The starting design is a nanobody, a single antibody domain of 113 residues, docked against the pyridoxamine 5'-phosphate oxidase putative domain-containing protein from Gammaproteobacteria. Its three binding loops, CDR1, CDR2 and CDR3, all touch the target. Every structure and every verdict on binding here is computed from a modelled interface, not measured at the bench. Residues are numbered sequentially along each chain.

Target sequence: MSEMLSIDRLRAESARFGTSPYLLTQGNDGRPHAVAVSIEWQGDRILTRTGTRSVANADARPLLSLLWPPIEAGGYSLIVDGDGCVIGSGADARISVTPTRGVLHRPDTSAASAARGCGSDCIPLLS
Starting binder sequence: QVQLQESGGGLVQPGGSLRLSCAASGTEEPILKMGWYRQAPGKERELVASITVDGRIDYAESVEGRFTISRDNVKNTLYLQMNSLKPEDTAMYYCRDEVYGSWGQGTQVTVSS

Computed backbone of the complex, before any changes:
């Protein structure tokens, strides 16, 4: 039995990357909005507090991503896609993200990776 | 903390075979991606082969067809079967946790008449 594709595994791996990813949301003009945030896990959800623009974006367009950069140069990034939900109001507003996909990613410069059609070294954690 | 321990190196004649092992300890979780690297004297450490927890494999061109990487997810152990060994395969062989960068201590492989 593989435990690789699970929320539990994703949470375990994210803890090794830390609590300070970037939150990616989309505004009305289609341009990505990216901000550094602090996150915490609560069960199978990721909670973060952020500015009013990200909250408004998430409320209008709930498909979000979180990006942890590599721990060291040449290492993997952690990318989590999920569904956002705004909880609370005003200064107490938070975004709750339910992960729907998680992947470890780094560029792969070999000719073999170009033939695979992605040009990257990917390890899925949730799909 | 994950610790990696290689074994199975030795002296072998050209054309011979060896099987390396790398045991991972300090975690109950299968390692997500593991690799074998080698370093000959005076040369840089180079990737030989890698394998993901779900079995996707890459080989360096210099060893493809001769070496076979495999893993046992229950024992959290990585293997390298090395066939048709050449003097050019002489090196210290290391295993690595590719996601987090942990290294083993290495095991020496020497291919000599």
């Amino acid at each position: 039995m593989s435990e690789m594709l699970s929320i539990d595994r994703l949470r375990a791996e994210s803890a090794r990357f830390g609590t300070s990813p970037y939150l990616l949301t989309q505004g009305n003009d289609g341009r990505p909005h990216a901000v550094a945030v602090s996150i915490e896990w609560q069960g199978d959800r990721i909670l973060t507090r952020t500015g009013t623009r990200s909250v408004a974006n998430a409320d209008a367009r709930p498909l979000l991503s979180l990006l942890w950069p590599p721990i060291e140069a040449g290492g993997y990034s952690l990318i989590v896609d999920g569904d956002g939900c705004v909880i609370g109001s005003g200064a107490d507003a938070r975004i709750s993200v339910t992960p729907t996909r998680g992947v470890l990613h780094r560029p792969d410069t070999s000719a073999a990776s170009a033939a695979r059609g992605c040009g990257s070294d990917c390890i899925p954690l949730l799909s | 903390q994950v610790q990696l321990q290689e074994s199975g190196g030795g002296l072998v004649q050209p054309g011979g075979s060896l099987r390396l092992s790398c045991a991972a300890s300090g975690t109950e979780e299968p390692i997500l991606k593991m690799g074998w690297y080698r370093q000959a004297p005076g040369k840089e450490r180079e990737l030989v082969a890698s394998i993901t927890v779900d079995g996707r494999i890459d080989y360096a061109e210099s060893v493809e067809g001769r070496f076979t990487i495999s893993r046992d997810n229950v024992k959290n152990t990585l293997y390298l079967q090395m066939n048709s060994l050449k003097p050019e395969d002489t090196a210290m062989y290391y295993c690595r946790d590719e996601v987090y960068g942990s290294w083993g201590q290495g095991t020496q492989v020497t291919v000599s008449s």

CDR1 lies over a target helix. The binder's Glu29 forms a salt bridge with the target's Arg9, Leu32 rests against Arg9, Glu13 and Leu125, and Lys33 reaches Tyr76 and Asp121. In CDR2, Val53 touches Met4, Arg56 bonds to the backbone of Cys122, and Asp58 pairs with Arg116. In CDR3, Val99 sits against Tyr76 and Leu104, while Tyr100 covers Arg16, Phe17 and Ile71 and hydrogen-bonds to Glu13. The site is therefore mixed: greasy patches ringed by charge, much of it positive.

The first mutant puts isoleucine in place of Lys33 in CDR1 and methionine in place of Arg56 in CDR2. It is inferior to the parent by the score. Lys33 had a hydrogen bond to the target's Tyr76 and a salt bridge with Asp121, at the price of sitting near the positive Arg106; Ile33 keeps only its contact with Ile123. Met56 loses the bond to the Cys122 backbone and finds no steady partner. Probably the nonpolar side chains cannot replace the lost polar contacts, though the two edits are not separated. The starting design remains the parent.

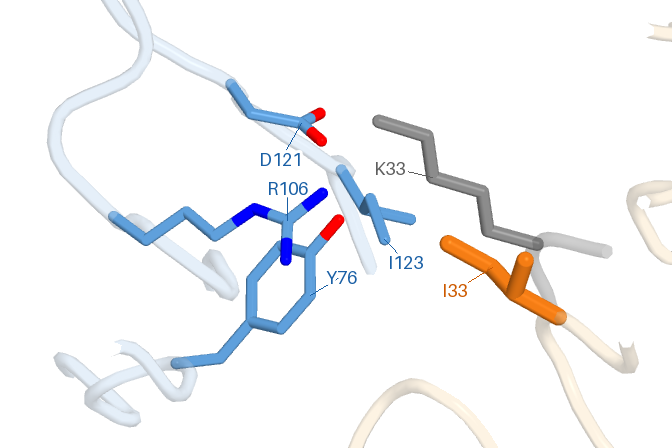
Isoleucine in place of Lys33, with the old side chain in gray, the new one in orange and the target's Tyr76, Arg106, Asp121 and Ile123 in blue. Here and below, any dashes link polar atoms that lie close in one sampled model; the discussion ignores those that don't recur across predictions.

The next mutant carries glutamate in place of Asp58 in CDR2 and tyrosine in place of Val99 in CDR3. Its predicted binding is far weaker. In the parent, Asp58 pairs with the target's Arg116 and Val99 nestles against Tyr76 and Leu104. The model finds no placement of the mutant it can trust, so there are no new contacts to read. Tyrosine's bulk at a spot that holds a small valine is one plausible cause, but glutamate's longer side chain may contribute. The parent is unchanged.

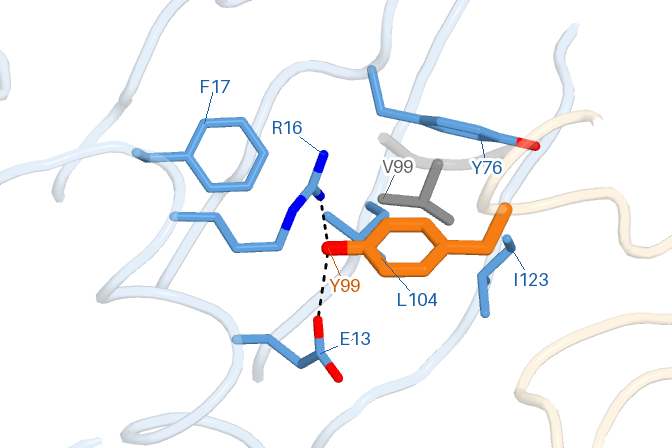
Tyrosine in place of Val99, shown with the target's Glu13, Arg16, Phe17, Tyr76, Leu104 and Ile123.

Another mutant has glutamine in place of Leu32 in CDR1 and threonine in place of Val99 in CDR3. It is expected to be a much weaker binder than the parent. Leu32 touches the target's Arg9, Glu13 and Leu125, and Val99 touches Tyr76 and Leu104. Again the model cannot settle the complex with any confidence. Both edits put polar groups where nonpolar side chains had been, which likely costs greasy contact, but the blame cannot be divided. The starting design stays in place.

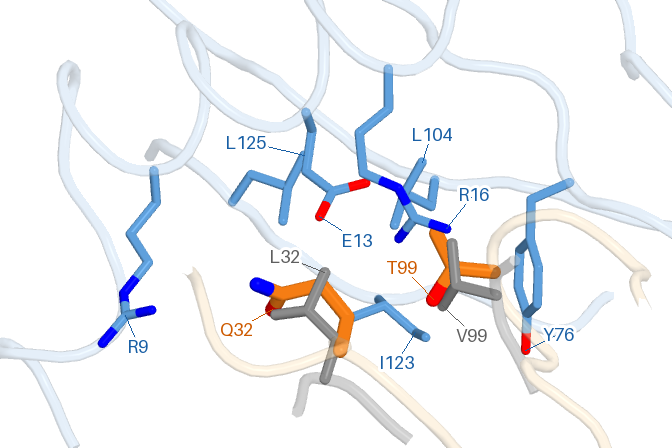
Glutamine in place of Leu32 and threonine in place of Val99, near the target's Arg9, Glu13, Arg16, Tyr76, Leu104, Ile123 and Leu125.

Now serine stands in place of Thr52 in CDR2 and proline in place of Tyr100 in CDR3. By the score this mutant is far inferior. Residue 52 has no steady target contact before or after. Pro100 still lies against the target's Arg16, Phe17 and Ile71 but gives up the hydrogen bond to Glu13. Elsewhere, Arg96 and Asp97 gain salt bridges with Glu72 and Arg16, while Glu29, Leu32 and Arg56 each lose a contact. A shifted pose may be to blame, yet these contacts do not really explain so large a drop. Neither edit is kept.

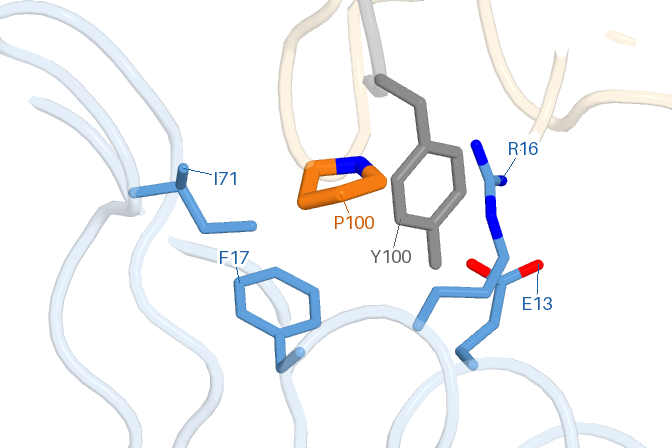
Proline in place of Tyr100, beside the target's Glu13, Arg16, Phe17 and Ile71.

The mutant with glutamate in place of Asp54 in CDR2 and arginine in place of Tyr100 in CDR3 is predicted to bind more weakly than the parent. Glu54 gains only faint contact with the target's Met4, Leu5 and Pro124. Arg100 loses Phe17, Ile71 and the hydrogen bond to Glu13, and keeps contact with Arg16, a residue of its own charge. Repulsion between the two arginines probably hurts here, although the edit at 54 came along with it. The parent is still the starting design.

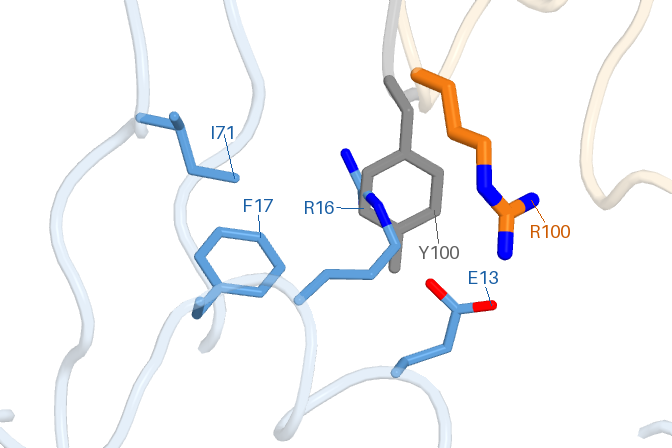
Arginine in place of Tyr100, with the target's Glu13, Arg16, Phe17 and Ile71.

Next come proline in place of Leu32 in CDR1 and leucine in place of Tyr100 in CDR3. This mutant is superior by the score and becomes the parent, so Pro32 and Leu100 are carried forward. Pro32 leaves the target's Arg9 but touches Leu104 as well as Glu13 and Leu125. Leu100 drops the hydrogen bond to Glu13 and still covers Arg16, Phe17 and Ile71. Two nonpolar side chains on a largely greasy surface seem a reasonable fit, but the pair is tested only together, and several contacts elsewhere are lost. Leu100 also has the same listed partners as the failed Pro100, so contacts alone do not tell those two apart.

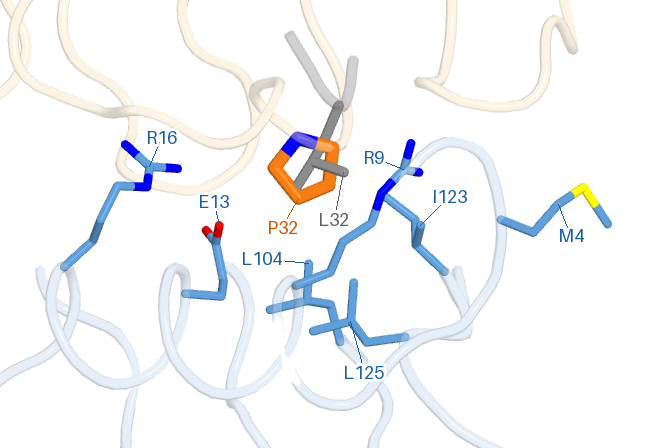
Proline in place of Leu32, near the target's Met4, Arg9, Glu13, Arg16, Leu104, Ile123 and Leu125.

On this new parent, serine in place of Val53 in CDR2 is joined by alanine in place of Val99 in CDR3. The mutant is expected to be a weaker binder. Ser53 turns a faint brush with the target's Arg9 into a hydrogen bond. Ala99 gains a backbone-to-backbone hydrogen bond with Tyr76 but no longer rests against Phe17 and Leu104. The likeliest cost is the nonpolar surface lost when valine shrinks to alanine, and the new hydrogen bonds do not make up for it. The parent keeps both valines.

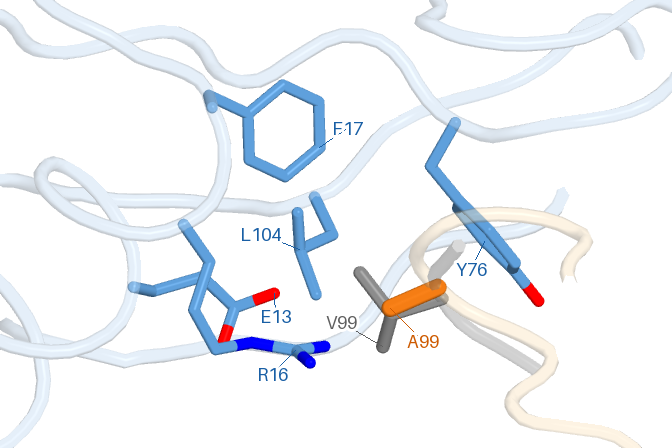
Alanine in place of Val99, with the target's Glu13, Arg16, Phe17, Tyr76 and Leu104.

With serine in place of Pro30 in CDR1 and arginine in place of Glu98 in CDR3, predicted binding is again weaker than the parent's. Ser30 exchanges its contact with the target's Arg9 for a hydrogen bond from its backbone to that residue. Glu98 has only light contact with Tyr76 and Arg106, but Arg98 sets a positive charge close to the positive Arg106. That repulsion is a probable reason, with the edit at 30 as a possible partner in the loss. Nothing is carried forward.

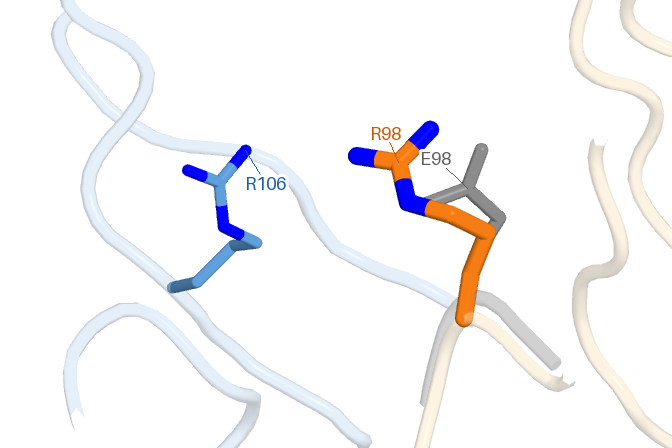
Arginine in place of Glu98, close to the target's Arg106.

Two neighbors in CDR1 change together in the following mutant: tyrosine in place of Glu29 and histidine in place of Lys33. Predicted binding is stronger, and Tyr29 and His33 join the parent. Glu29 had sat near the target's Asp8, which shares its negative charge; Tyr29 loses a hydrogen bond to Ser2 but lies against Ser2, Asp8, Arg9 and Ala12. His33 gives up the salt bridge with Asp121, escapes the crowding with Arg106, and gains both contact and a hydrogen bond with Tyr76. Relief from like charges on both sides may explain the gain, though neither edit can claim it alone.

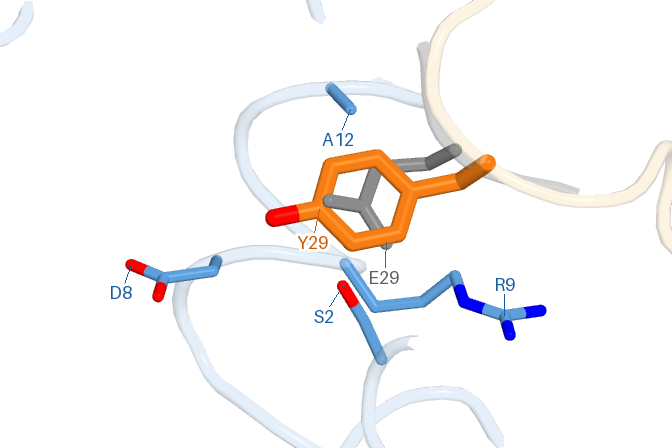
Tyrosine in place of Glu29, against the target's Ser2, Asp8, Arg9 and Ala12.

Three edits arrive at once in the next mutant: glutamine in place of Pro30 in CDR1, phenylalanine in place of Val53 in CDR2, and isoleucine in place of Gly101 in CDR3. By the score it is superior, and all three enter the parent. Gln30 hydrogen-bonds to the target's Arg9 through both side chain and backbone. Phe53 spreads over Met4, Arg9, Ile123 and Leu125, where valine had made only light contact. Ile101 lies against Glu72, Gly74 and Gly75, a loop that glycine hardly reached. More contact surface is the probable common thread, but this mutant cannot show which edit matters most.

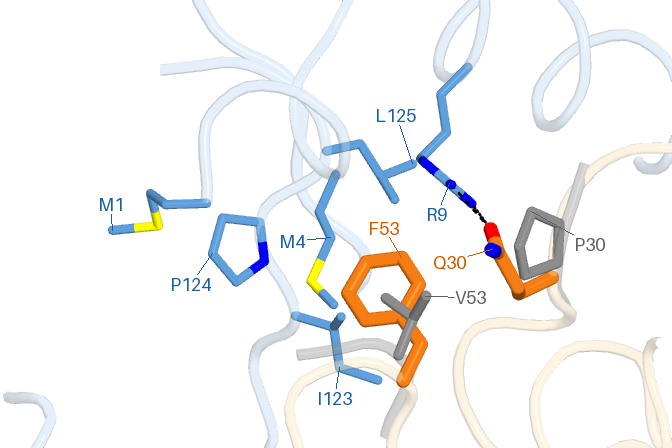
Phenylalanine in place of Val53 and glutamine in place of Pro30, with the target's Met1, Met4, Arg9, Ile123, Pro124 and Leu125.

Valine in place of Thr52 in CDR2 and lysine in place of Glu98 in CDR3 make a mutant that is far inferior to the parent. Val52 improves its touch on the target's Ile123. Glu98, however, now holds a salt bridge with Arg106, and Lys98 replaces that attraction with repulsion. As with arginine at this position, a positive charge facing Arg106 is the likely problem, although the edit at 52 is not cleared. Glu98 and Thr52 stay.

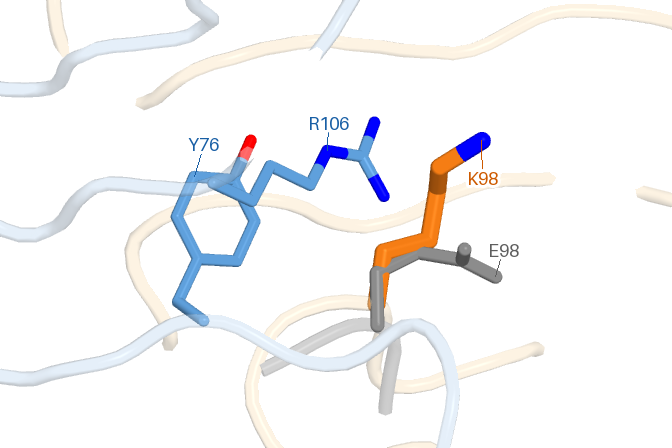
Lysine in place of Glu98, shown with the target's Tyr76 and Arg106.

The mutant that follows has leucine in place of Pro32 and lysine in place of His33, both in CDR1, plus tyrosine in place of Asp54 in CDR2. It is expected to be a far weaker binder. Leu32 loses the target's Ile123. Lys33 keeps its contacts with Tyr76 and Ile123 and recovers the salt bridge with Asp121, but again sits near Arg106. Tyr54 gains plenty, touching Met4, Leu5, Ile123 and Pro124 and bonding to the Pro124 backbone. Meanwhile Tyr29 slips off Asp8 and Arg9. Disturbed CDR1 contacts may outweigh the gains, but the size of the loss is not clearly explained. The parent stands.

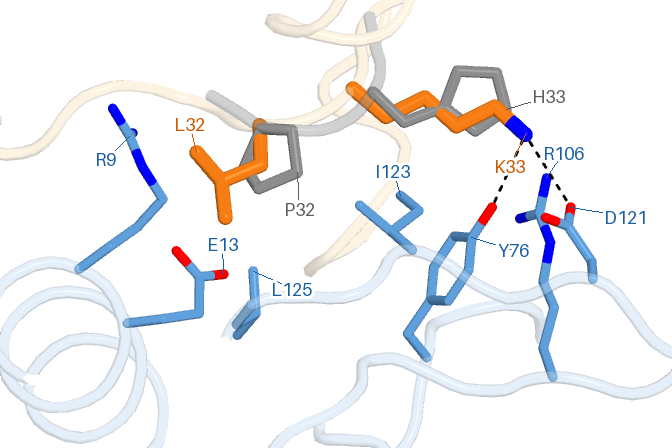
Lysine in place of His33 and leucine in place of Pro32, near the target's Arg9, Glu13, Tyr76, Arg106, Asp121, Ile123 and Leu125.

Proline in place of Gln30 in CDR1 and valine in place of Phe53 in CDR2 restore two earlier residues while leaving Ile101 alone. This mutant is level with the parent. Pro30 loses both hydrogen bonds to the target's Arg9, and Val53 keeps only Met4 of phenylalanine's four partners. So many lost contacts at so little cost suggest that Ile101 carries most of the gain made when the three edits arrived together. With no clear advantage, the mutant is not adopted, and Gln30 and Phe53 remain.

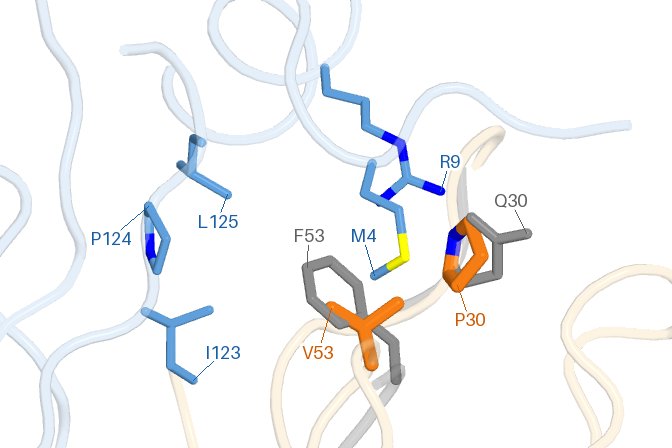
Valine in place of Phe53 and proline in place of Gln30, with the target's Met4, Arg9, Ile123, Pro124 and Leu125.

Tyrosine in place of Asp54 in CDR2 returns, this time with isoleucine in place of Leu100 in CDR3. The score barely separates this mutant from the parent. Tyr54 gains contact with the target's Met4 and Ile123, while Ile100 keeps Arg16 and Ile71 but leaves Phe17. Leucine and isoleucine are similar in size and greasiness, which probably explains the small effect. The result also makes Tyr54 a less likely culprit in the earlier triple edit. The parent is retained.

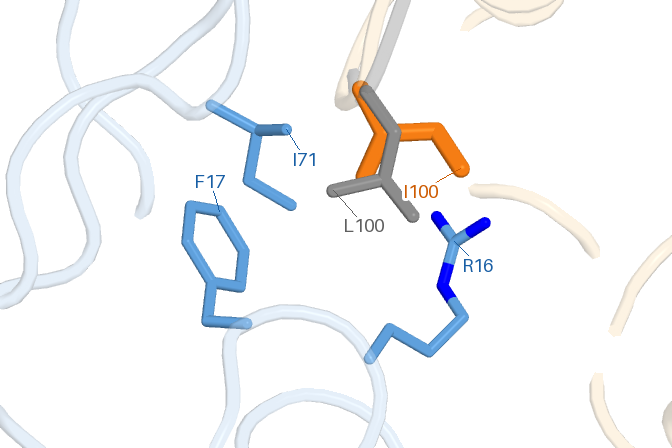
Isoleucine in place of Leu100, beside the target's Arg16, Phe17 and Ile71.

In another mutant, glutamate goes in place of Arg56 in CDR2 and serine in place of Ile101 in CDR3. Predicted binding is weaker. Arg56 pairs with the target's Asp121 but sits near the positive Arg116; Glu56 pairs with Arg116 instead, so one salt bridge is exchanged for another. Ser101 keeps Glu72 and loses Gly74 and Gly75. The smaller, polar serine probably accounts for much of the loss, in keeping with the importance of Ile101, but the charge swap is not ruled out. Both parent residues stay.

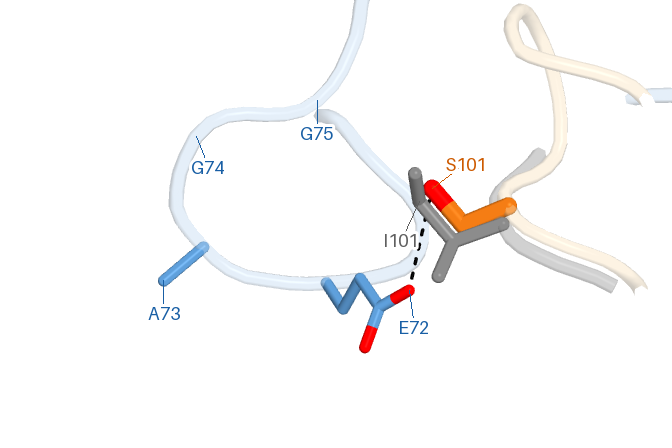
Serine in place of Ile101, with the target's Glu72, Ala73, Gly74 and Gly75.

Serine in place of Tyr29 in CDR1 and threonine in place of Val99 in CDR3 give a mutant that is inferior by the score. Ser29 only grazes the target's Ala12 and Arg16, whereas Tyr29 lies against Asp8, Arg9 and Ala12. Thr99 keeps every listed contact of Val99, including the backbone-to-backbone bond with Tyr76. The loss therefore more likely comes from the missing aromatic ring at 29, though a polar group at 99 may add to it. The parent is not replaced.

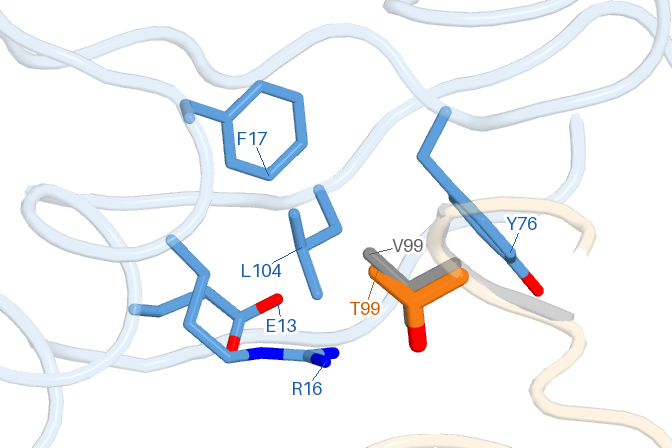
Threonine in place of Val99, near the target's Glu13, Arg16, Phe17, Tyr76 and Leu104.

The best design is thus the parent that took on Gln30, Phe53 and Ile101, on top of Tyr29, Pro32, His33 and Leu100. It is far superior to the starting design by the score, and its modelled interface is a confident one.

Final binder sequence: QVQLQESGGGLVQPGGSLRLSCAASGTEYQIPHMGWYRQAPGKERELVASITFDGRIDYAESVEGRFTISRDNVKNTLYLQMNSLKPEDTAMYYCRDEVLISWGQGTQVTVSS

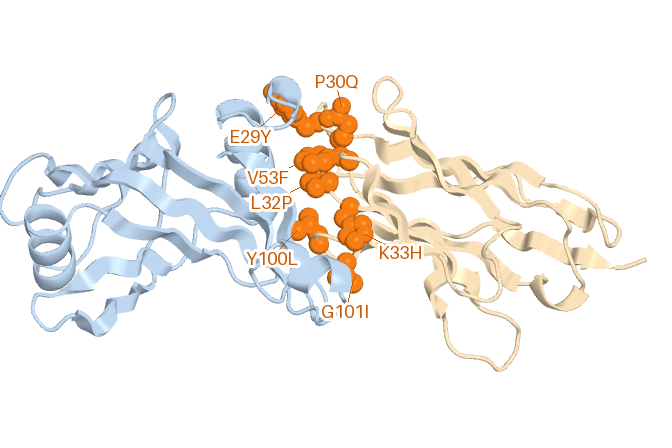
The whole final complex, with the target in pale blue, the binder in pale orange and the side chains that differ from the start as orange spheres.

What does this target want from a binder? The predictions favor a greasy CDR3 tip. Position 100 does best with leucine or isoleucine over Arg16, Phe17 and Ile71; arginine and proline there both came with losses. Position 101 wants a nonpolar side chain such as isoleucine against the Glu72 to Gly75 loop, and this is the best-supported single gain. Position 99 favors valine, since alanine, threonine and tyrosine all appear in weaker mutants, always with a second edit.

Charge needs care. Position 98 should stay negative to face Arg106, as both positive replacements accompany losses. In CDR1, an aromatic tyrosine at 29 suits the helix around Arg9 and Ala12, and histidine at 33 can reach Tyr76 without lysine's full charge beside Arg106. Proline at 32 looks favorable and glutamine does not, but neither is tested alone. Arginine at 56 is best left in place, with the same doubt.

Positions 30 and 53 are more forgiving: glutamine and phenylalanine add contacts, yet reverting both costs almost nothing. Tyrosine at 54 is likewise tolerated in one setting. Overall, the predictions favor filling the greasy patches, matching each charge with its opposite, and avoiding extra positive charge near Arg16 and Arg106.